# Nanobody edits against Stage V sporulation protein S

A glutamate on one strand of bacterial Stage V sporulation protein S marks the site studied here, where it forms hydrogen bonds with the first binding loop (CDR1) of a nanobody. All structures and binding effects below are computed estimates, and none has been tested experimentally.

Target sequence: MELIKVSGNSRTSAVAGAIAGVIREHGEASVQAIGAQAVNQAVKALALAQRYLKRDNLEIYMRAEFVDIEIEDKVRTAIRFLVDSRSVEGLADDEDAIA

Starting nanobody: EVQLVESGGGLVQPGGSLRLSCAASGFTFTRSIIIHWVRRAPGKGEELVARLNGYLGSTYYADSVKGRFTISADISKNTAYLQMNSLRVEDTAVYYCAREQKVYDFGGPTSTEFHWGQGTLVTVSS

Predicted structure:
Amino acid sequence: MELIKVSGNSRTSAVAGAIAGVIREHGEASVQAIGAQAVNQAVKALALAQRYLKRDNLEIYMRAEFVDIEIEDKVRTAIRFLVDSRSVEGLADDEDAIA
Amino acid sequence: EVQLVESGGGLVQPGGSLRLSCAASGFTFTRSIIIHWVRRAPGKGEELVARLNGYLGSTYYADSVKGRFTISADISKNTAYLQMNSLRVEDTAVYYCAREQKVYDFGGPTSTEFHWGQGTLVTVSS
């Protein structure tokens, strides 16, 4: 499963584009964020990625988990979203689908 | 801790068969798993033997093993396999499995990470 690391200053649309790209190529993705701002950007990006992926008749769903990460000899707690997808016929015709 | 453990190596006669296993712990195989089998023969560098892309269902085999070796994975068992048939003396090596993961650091470069097993010895001898 490929990993997308999100920062608090990441642009929502750019992160959403990366999520959509990984889902198109691999069917699933891991999205990781440390801290409240990065988690906020990750969640917004996931919501926007769903709108992009409707054009491909793909619906995404995810679960969140805590992950401890060592950075410079210190342990930081991250949120990791495990993102999966499924094919759903007719999503490309949904009014919310965008490019 | 992400770990891979190879098993199933041993001594086998030319023309024989072995099945190598690569069991994962600290992570779960998913339908997008990417697994490599790499071997290192005495006095030689590393050779990529086989690669599986679980999502695409695509495989790669080195010319030296095509038609004789088969890579597979069982997601429910968190285990990858290398079926080795029609073994030859030149197949003698330590065999390693590796998990490939691309990491997209947003705002930075994409990198590829490999998590390696410890290896299992295969000896093909009369």
């Amino acid at each position: 499963m490929e990993l997308i690391k999100v920062s608090g200053n990441s642009r929502t649309s750019a992160v959403a584009g990366a999520i959509a790209g990984v889902i198109r190529e691999h069917g699933e993705a891991s999205v990781q964020a440390i801290g409240a701002q990065a988690v906020n950007q990750a969640v917004k990006a996931l919501a926007l990625a769903q709108r992009y992926l409707k054009r491909d008749n793909l619906e995404i769903y995810m679960r969140a988990e805590f992950v401890d990460i060592e950075i410079e000899d210190k342990v930081r707690t991250a949120i990791r979203f495990l993102v999966d997808s499924r094919s759903v016929e007719g999503l490309a015709d949904d009014e919310d689908a965008i490019a | 801790e992400v770990q891979l453990v190879e098993s199933g190596g041993g001594l086998v006669q030319p023309g024989g068969s072995l099945r190598l296993s690569c069991a994962a712990s600290g992570f779960t195989f998913t339908r997008s798993i990417i697994i490599h089998w790499v071997r290192r023969a005495p006095g030689k560098g590393e050779e990529l033997v086989a690669r599986l892309n679980g999502y695409l269902g695509s495989t790669y085999y080195a010319d030296s093993v095509k038609g004789r070796f088969t890579i597979s994975a069982d997601i429910s068992k968190n285990t990858a396999y290398l079926q080795m048939n029609s073994l030859r003396v030149e197949d003698t090596a330590v065999y390693y499995c590796a998990r490939e993961q691309k990491v997209y650091d947003f705002g930075g470069p994409t990198s590829t990470e490999f998590h390696w097993g410890q290896g299992t010895l295969v000896t093909v001898s009369s």

Numbering is sequential along each chain and follows no antibody scheme. The glutamate is target E28, and its partners are binder T30 and S32. Nearby, binder R31 forms a salt bridge with target D84, and Y55 in CDR2 lies against target E25, H26 and G27 at the end of a helix. In CDR3, the backbone of K102, Y104 and F106 pairs with the target strand at L3 and K5, while the aromatic side chains reach helical residues.

Each design edits the baseline, the best nanobody up to that point.

1. R31K is combined with a change in CDR2 as R31->K/Y55->I, and the design underperforms the starting nanobody by a wide margin in silico. In the baseline, binder R31 bridges to target D84 and hydrogen-bonds to target G27 and S85, while binder Y55 covers the helix end. The variant has no reliable placement, so the effect of shortening the cation cannot be separated from that of removing the ring.

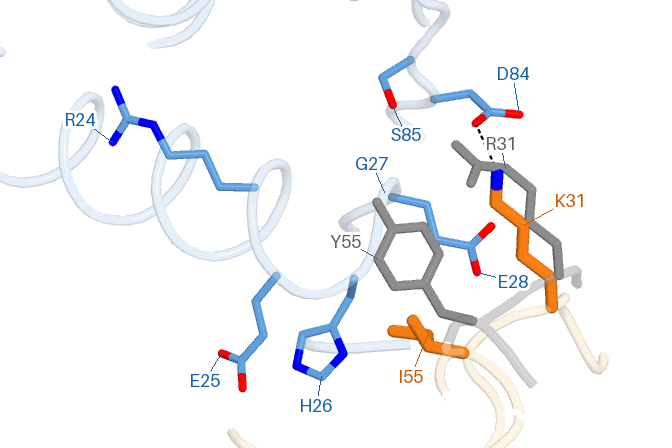
R31->K/Y55->I near target E25, H26, G27 and D84, with old side chains in gray, new ones in orange and target residues in blue. Dashes in these pictures mark polar contacts in a single prediction; the description keeps to bonds found in a majority of the models.

2. Predicted affinity is far lower with R31->S/Y55->R. Serine cannot replace the salt bridge to target D84, and arginine substitutes a flexible, charged chain for the flat ring against target E25 to G27. Either loss could matter, but the model yields no dependable complex to inspect.

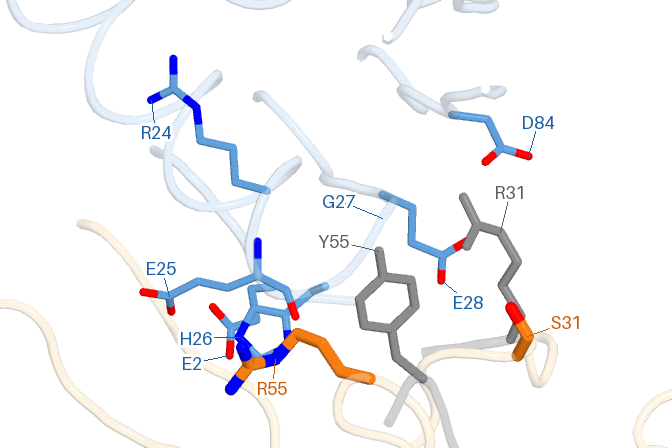
R31->S/Y55->R overlaid on the baseline pose, near target R24 to E28 and D84.

3. F106->R, in CDR3, is predicted to weaken binding severely. The original phenylalanine rests on target A14 and V15, and its backbone bonds to target K5. The new contacts are uncertain, but this lone edit suggests that the nonpolar helix patch is poorly served by a charged side chain.

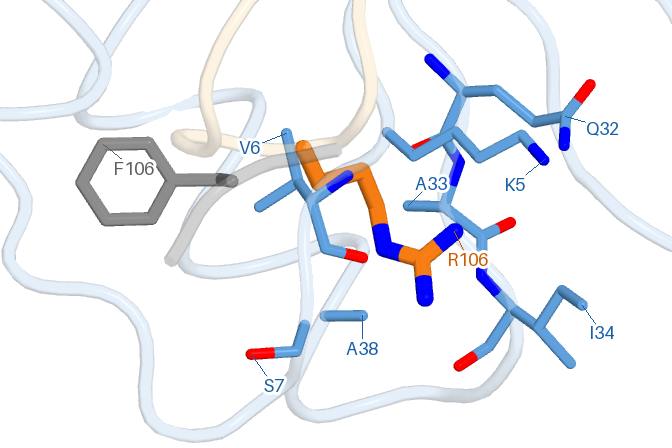
F106->R overlaid on the baseline pose, near target K5, V6, S7 and Q32.

4. With F106->W, the modelled interface deteriorates, though less than with arginine. Tryptophan keeps an aromatic surface to offer target A14 and V15, yet the nanobody no longer docks convincingly. Ring size and shape therefore seem to matter as well as aromatic character.

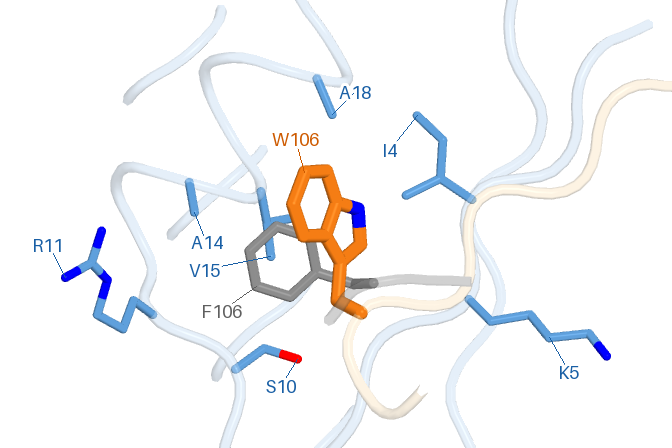
F106->W among target I4, K5, A14, V15 and A18.

5. The R31->S/Y55->R/T110->S design greatly underperforms in silico. It repeats the edits of design 2, again removing the partners of target D84 and the helix end, and again lacks a credible binding geometry. Binder T110 in CDR3 has no stable target contact, and trimming it to serine brings no rescue.

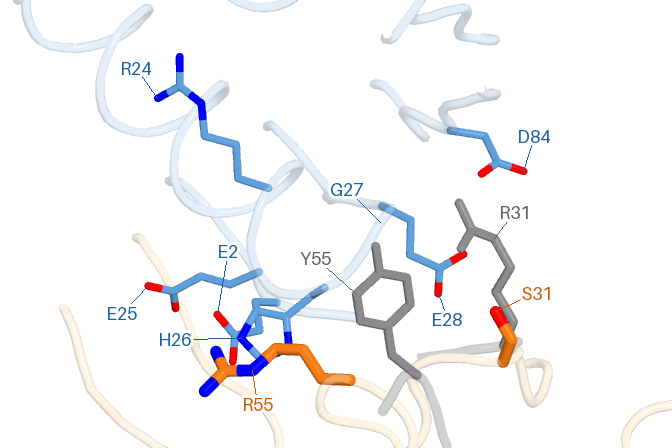
R31->S/Y55->R from this design overlaid on the baseline pose, near target E25 to E28 and D84.

6. I34->S/L56->K/K102->R leaves predicted affinity essentially unchanged. Binder position 34 makes no lasting contact in either form, and R102 preserves the lysine's packing on target E2 and backbone bond to target L3. In CDR2, K56 gains a salt bridge to target E25 and N53 gains a hydrogen bond to it, while binder T30 loses touch with target M1. The changes yield no net benefit, so the starting nanobody remains the baseline.

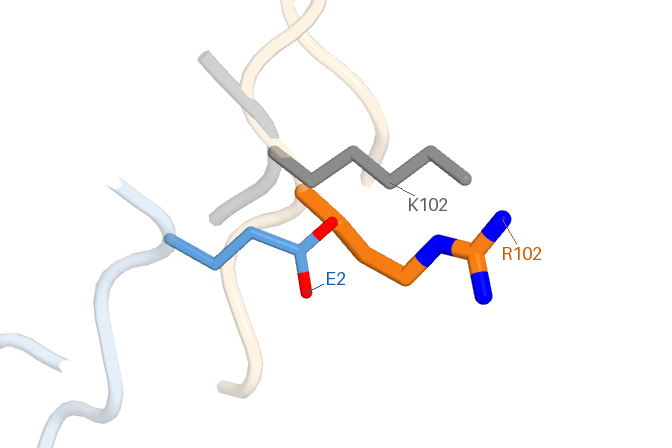
K102->R beside target E2.

7. Editing CDR3 with Y104->N/F106->S is predicted to weaken binding sharply. Binder Y104 ordinarily lies against target E2, I4 and V22 and hydrogen-bonds to E2, while F106 covers target A14 and V15. Small polar side chains would probably leave much of this nonpolar surface bare, although no trustworthy pose is available to show it.

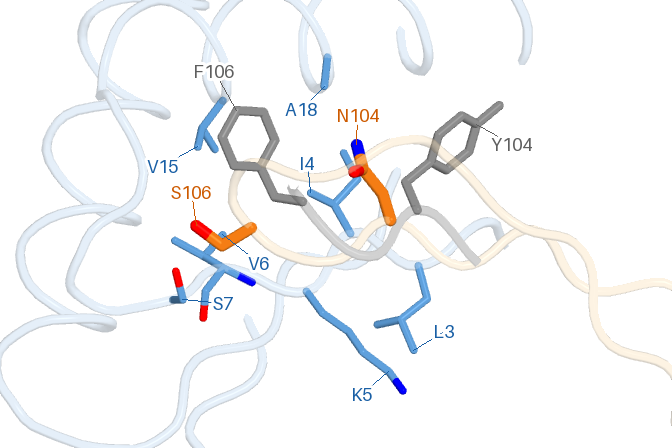
Y104->N/F106->S overlaid on the baseline pose, near target L3 to S7, V15 and A18.

8. For K102->L, predicted affinity is much lower. The CDR3 lysine lies along target E2 and pairs through its backbone with target L3, whereas the leucine variant cannot be placed with confidence. Since arginine is tolerated here in design 6, a positive charge beside the glutamate is plausibly what leucine lacks.

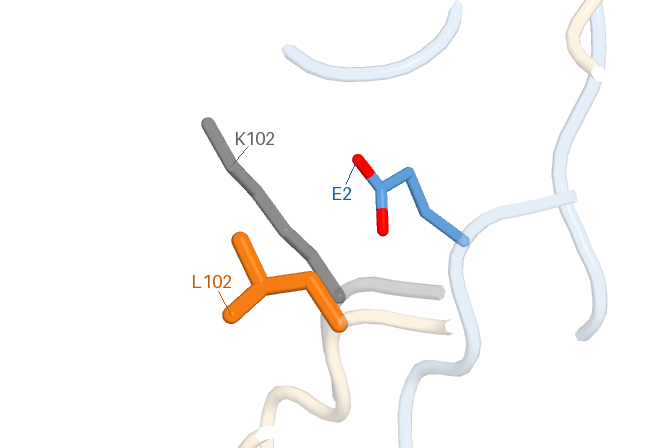
K102->L beside target E2.

9. R31->K/L56->R outperforms the baseline in silico, and both edits are carried forward. Binder K31 keeps the salt bridge to target D84 and the bond to the G27 backbone, gives up target S85, and now leans on target E28. Binder R56 forms a salt bridge with target E25, where leucine had no steady contact, and T30 slips off target M1. Both cations suit this acidic surface, but the paired change does not reveal which edit helps.

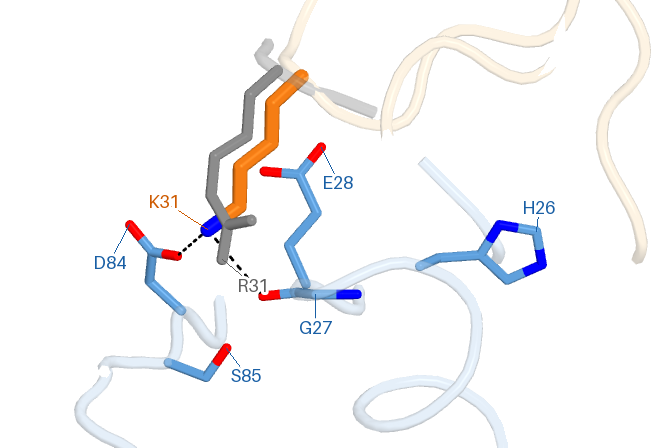
R31->K among target G27, E28, D84 and S85.

10. The S32->K edit in CDR1 makes the modelled interface deteriorate drastically. In the baseline, serine fits against target H26 and E28 and hydrogen-bonds to E28 and the backbone of target M1. The lysine variant finds no well-defined pose. Its charge might seem to suit a glutamate, but the position probably needs a short side chain that bonds at close range.

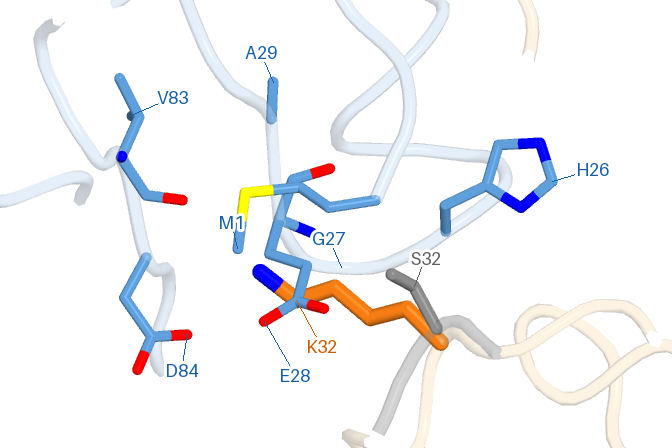
S32->K overlaid on the baseline pose, near target M1, H26, E28 and D84.

11. N53->S, in CDR2, is predicted to strengthen binding and joins the baseline. Asparagine only grazes target E25 and H26, and serine makes no persistent contact. No new interaction at this position explains the gain, although a smaller side chain may let the loop settle more easily.

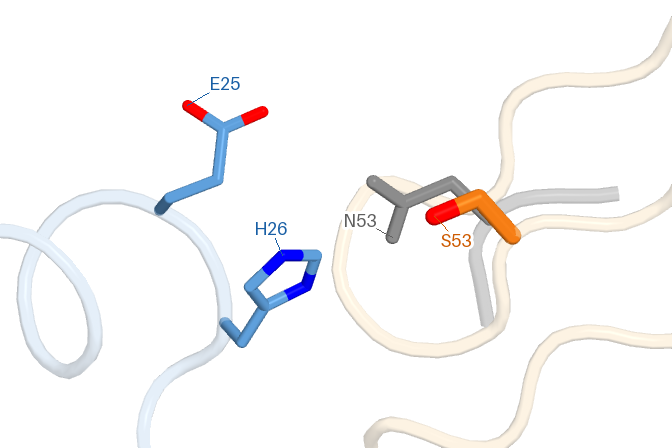
N53->S near target E25 and H26.

12. With T30->S/Y55->R/R56->G, predicted affinity is far lower. Binder S30 retains the hydrogen bond to target E28 but lacks threonine's contact with target M1, which is present in this baseline. Binder R55 touches target E25 and H26 and bonds to the E25 backbone, yet no longer covers G27. Glycine at 56 abandons the salt bridge and hydrogen bond to target E25, and binder K31 loses its bond to target G27. The losses span CDR1 and CDR2 and cannot be assigned to one edit.

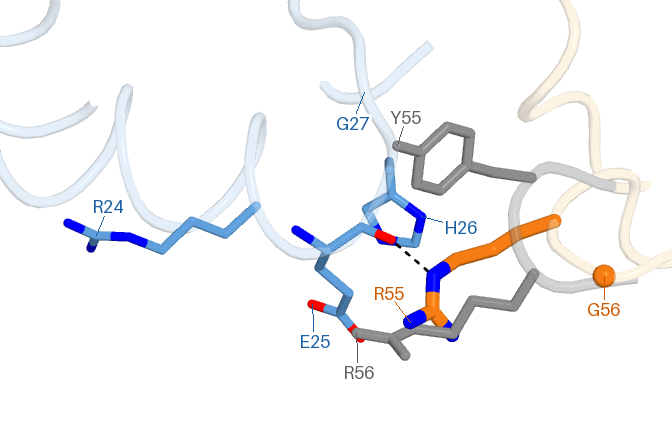
Y55->R/R56->G beside target R24, E25, H26 and G27.

13. S58->T/T110->S/S111->T outperforms the baseline in silico, and all three edits are kept. Each adds or removes a methyl group, at position 58 in CDR2 or 110 and 111 in CDR3. None of these residues steadily touches the target before or after, so the contacts leave the gain unexplained.

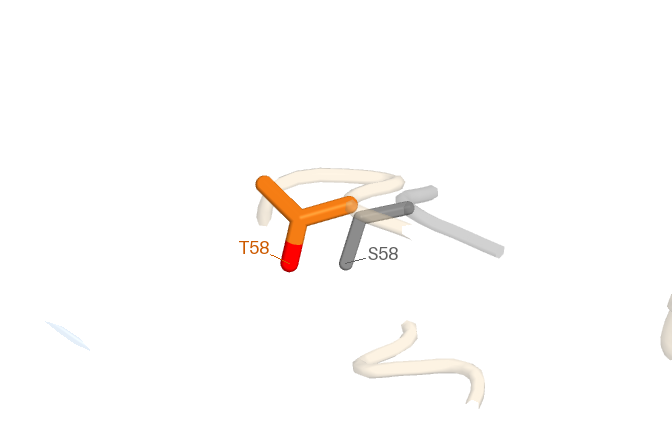
S58->T, with no target residue close enough to be drawn.

14. Y104->S/F106->M is predicted to weaken binding greatly. In this baseline, binder F106 nestles among target I4, A14, V15 and A18, with backbone bonds to target K5 and S7, and Y104 still covers target E2, I4 and V22. Methionine is nonpolar but flexible, and serine offers little packing surface. The variant has no reliable pose, consistent with a need for at least one of the rings.

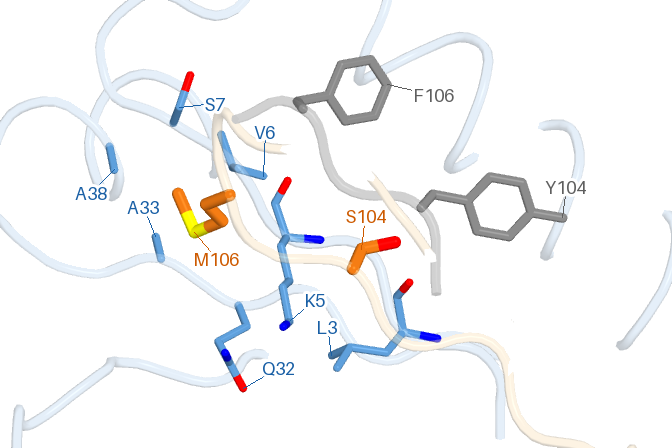
Y104->S/F106->M overlaid on the baseline pose, near target L3, K5, V6 and S7.

15. Under V103->W/F106->Y, the modelled interface deteriorates markedly. Binder W103 contacts target L3 and K5 as valine does. Binder Y106 stays on target A14, V15 and A18 and gains a hydrogen bond to the A14 backbone, but loses target I4 and the backbone bonds to K5 and S7. Binder D105 also leaves target K5. The added hydroxyl may draw the loop away from the strand, though the bulk of tryptophan could contribute.

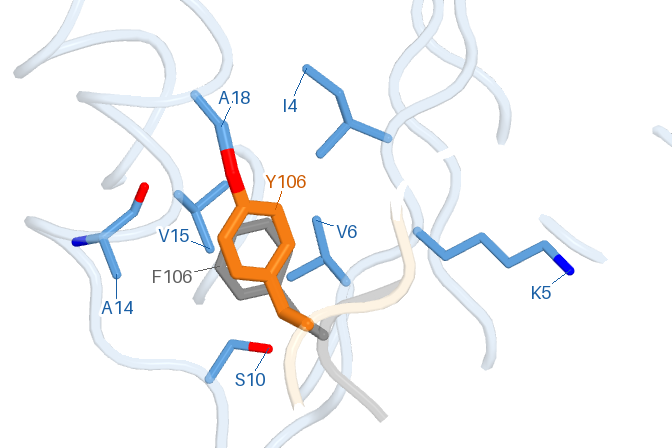
F106->Y among target I4, K5, A14, V15 and A18.

16. K31->R/R56->L/T58->S, which restores three starting residues, underperforms in silico. Binder R31 keeps target G27 and D84 and adds a bond to S85 and a salt bridge to E28, in place of lysine's packing there. Binder L56 merely brushes target E25, losing the salt bridge and a bond to the target R24 backbone, while position 58 stays clear. Arginine's extra polar contacts thus do not ensure a better design, and the responsible edit is not isolated.

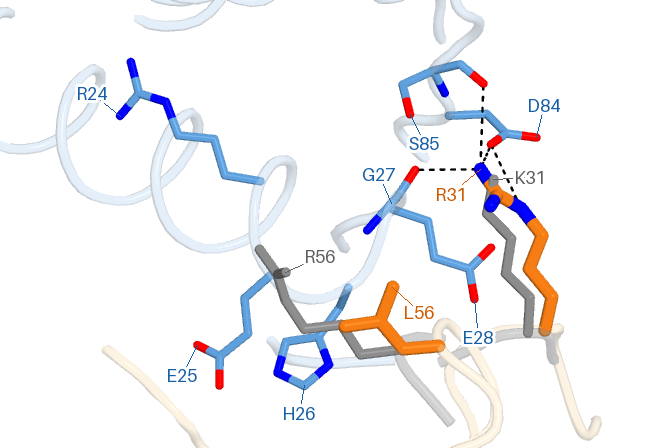
K31->R/R56->L near target R24 to E28, D84 and S85.

17. Predicted affinity is higher with I34->V/G54->A, which becomes the baseline. In CDR1, isoleucine skims target E2 and H26, and valine skims only H26. Position 54 in CDR2 has no stable contact either way. Binder E100 now sits close to target E2, a normally unfavorable pairing of like charges. The contacts do not account for the gain, which may reflect loop shape.

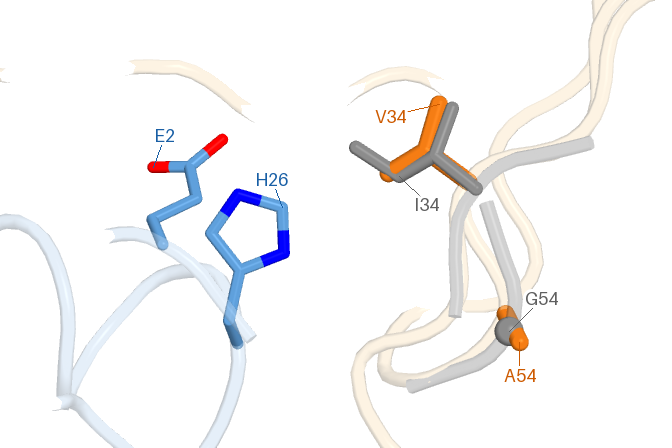
I34->V/G54->A near target E2 and H26.

18. R56->A performs about as well as the baseline in silico and is not adopted. Binder R56 lies against target E25, forms a salt bridge with it and bonds to the target R24 backbone, whereas alanine scarcely reaches E25. These interactions apparently add little net benefit, perhaps because water competes for them. That fits design 6 and cautions against crediting the salt bridge for design 9.

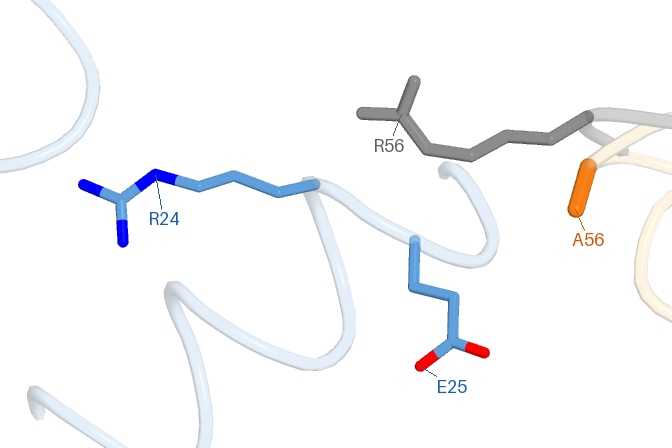
R56->A beside target R24 and E25.

The best nanobody overall is design 17, which carries R31->K/I34->V/N53->S/G54->A/L56->R/S58->T/T110->S/S111->T. It far outperforms the starting nanobody in silico, and its interface is modelled with confidence.

Final nanobody: EVQLVESGGGLVQPGGSLRLSCAASGFTFTKSIVIHWVRRAPGKGEELVARLSAYRGTTYYADSVKGRFTISADISKNTAYLQMNSLRVEDTAVYYCAREQKVYDFGGPSTTEFHWGQGTLVTVSS

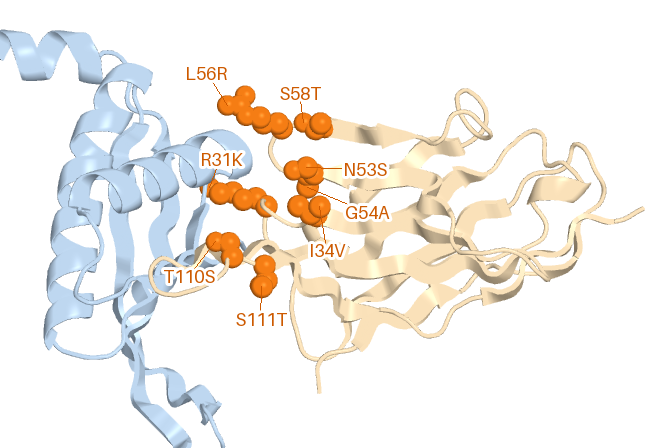
The final complex, with the target in pale blue, the binder in pale orange and side chains that differ from the start as orange spheres.

The predictions favor a binder whose CDR3 pairs its backbone with target L3 and K5 and covers the adjoining nonpolar surface. Phenylalanine is preferred at binder 106, against target I4, A14, V15 and A18. Tyrosine at binder 104 covers target I4 and V22, although it is only ever edited together with 106. Binder 102 appears to need lysine or arginine beside target E2.

Around the helix end, the predictions favor a small hydrogen-bonding serine at binder 32 for target E28, lysine at 31 for target D84, and tyrosine at 55 over target E25 to G27. The last two preferences rest on combined edits. Binder 56 accepts arginine or alanine about equally. Modest changes at the margins are also favored: serine at binder 53 alone, and the edits at 34 and 54 and at 58, 110 and 111 as groups.

The changes to avoid, according to the models, are arginine or tryptophan at binder 106, removal of the rings at 104 and 106 together, leucine at 102, lysine at 32, and combinations that discard Y55. An added salt bridge or hydrogen bond does not by itself signal higher predicted affinity.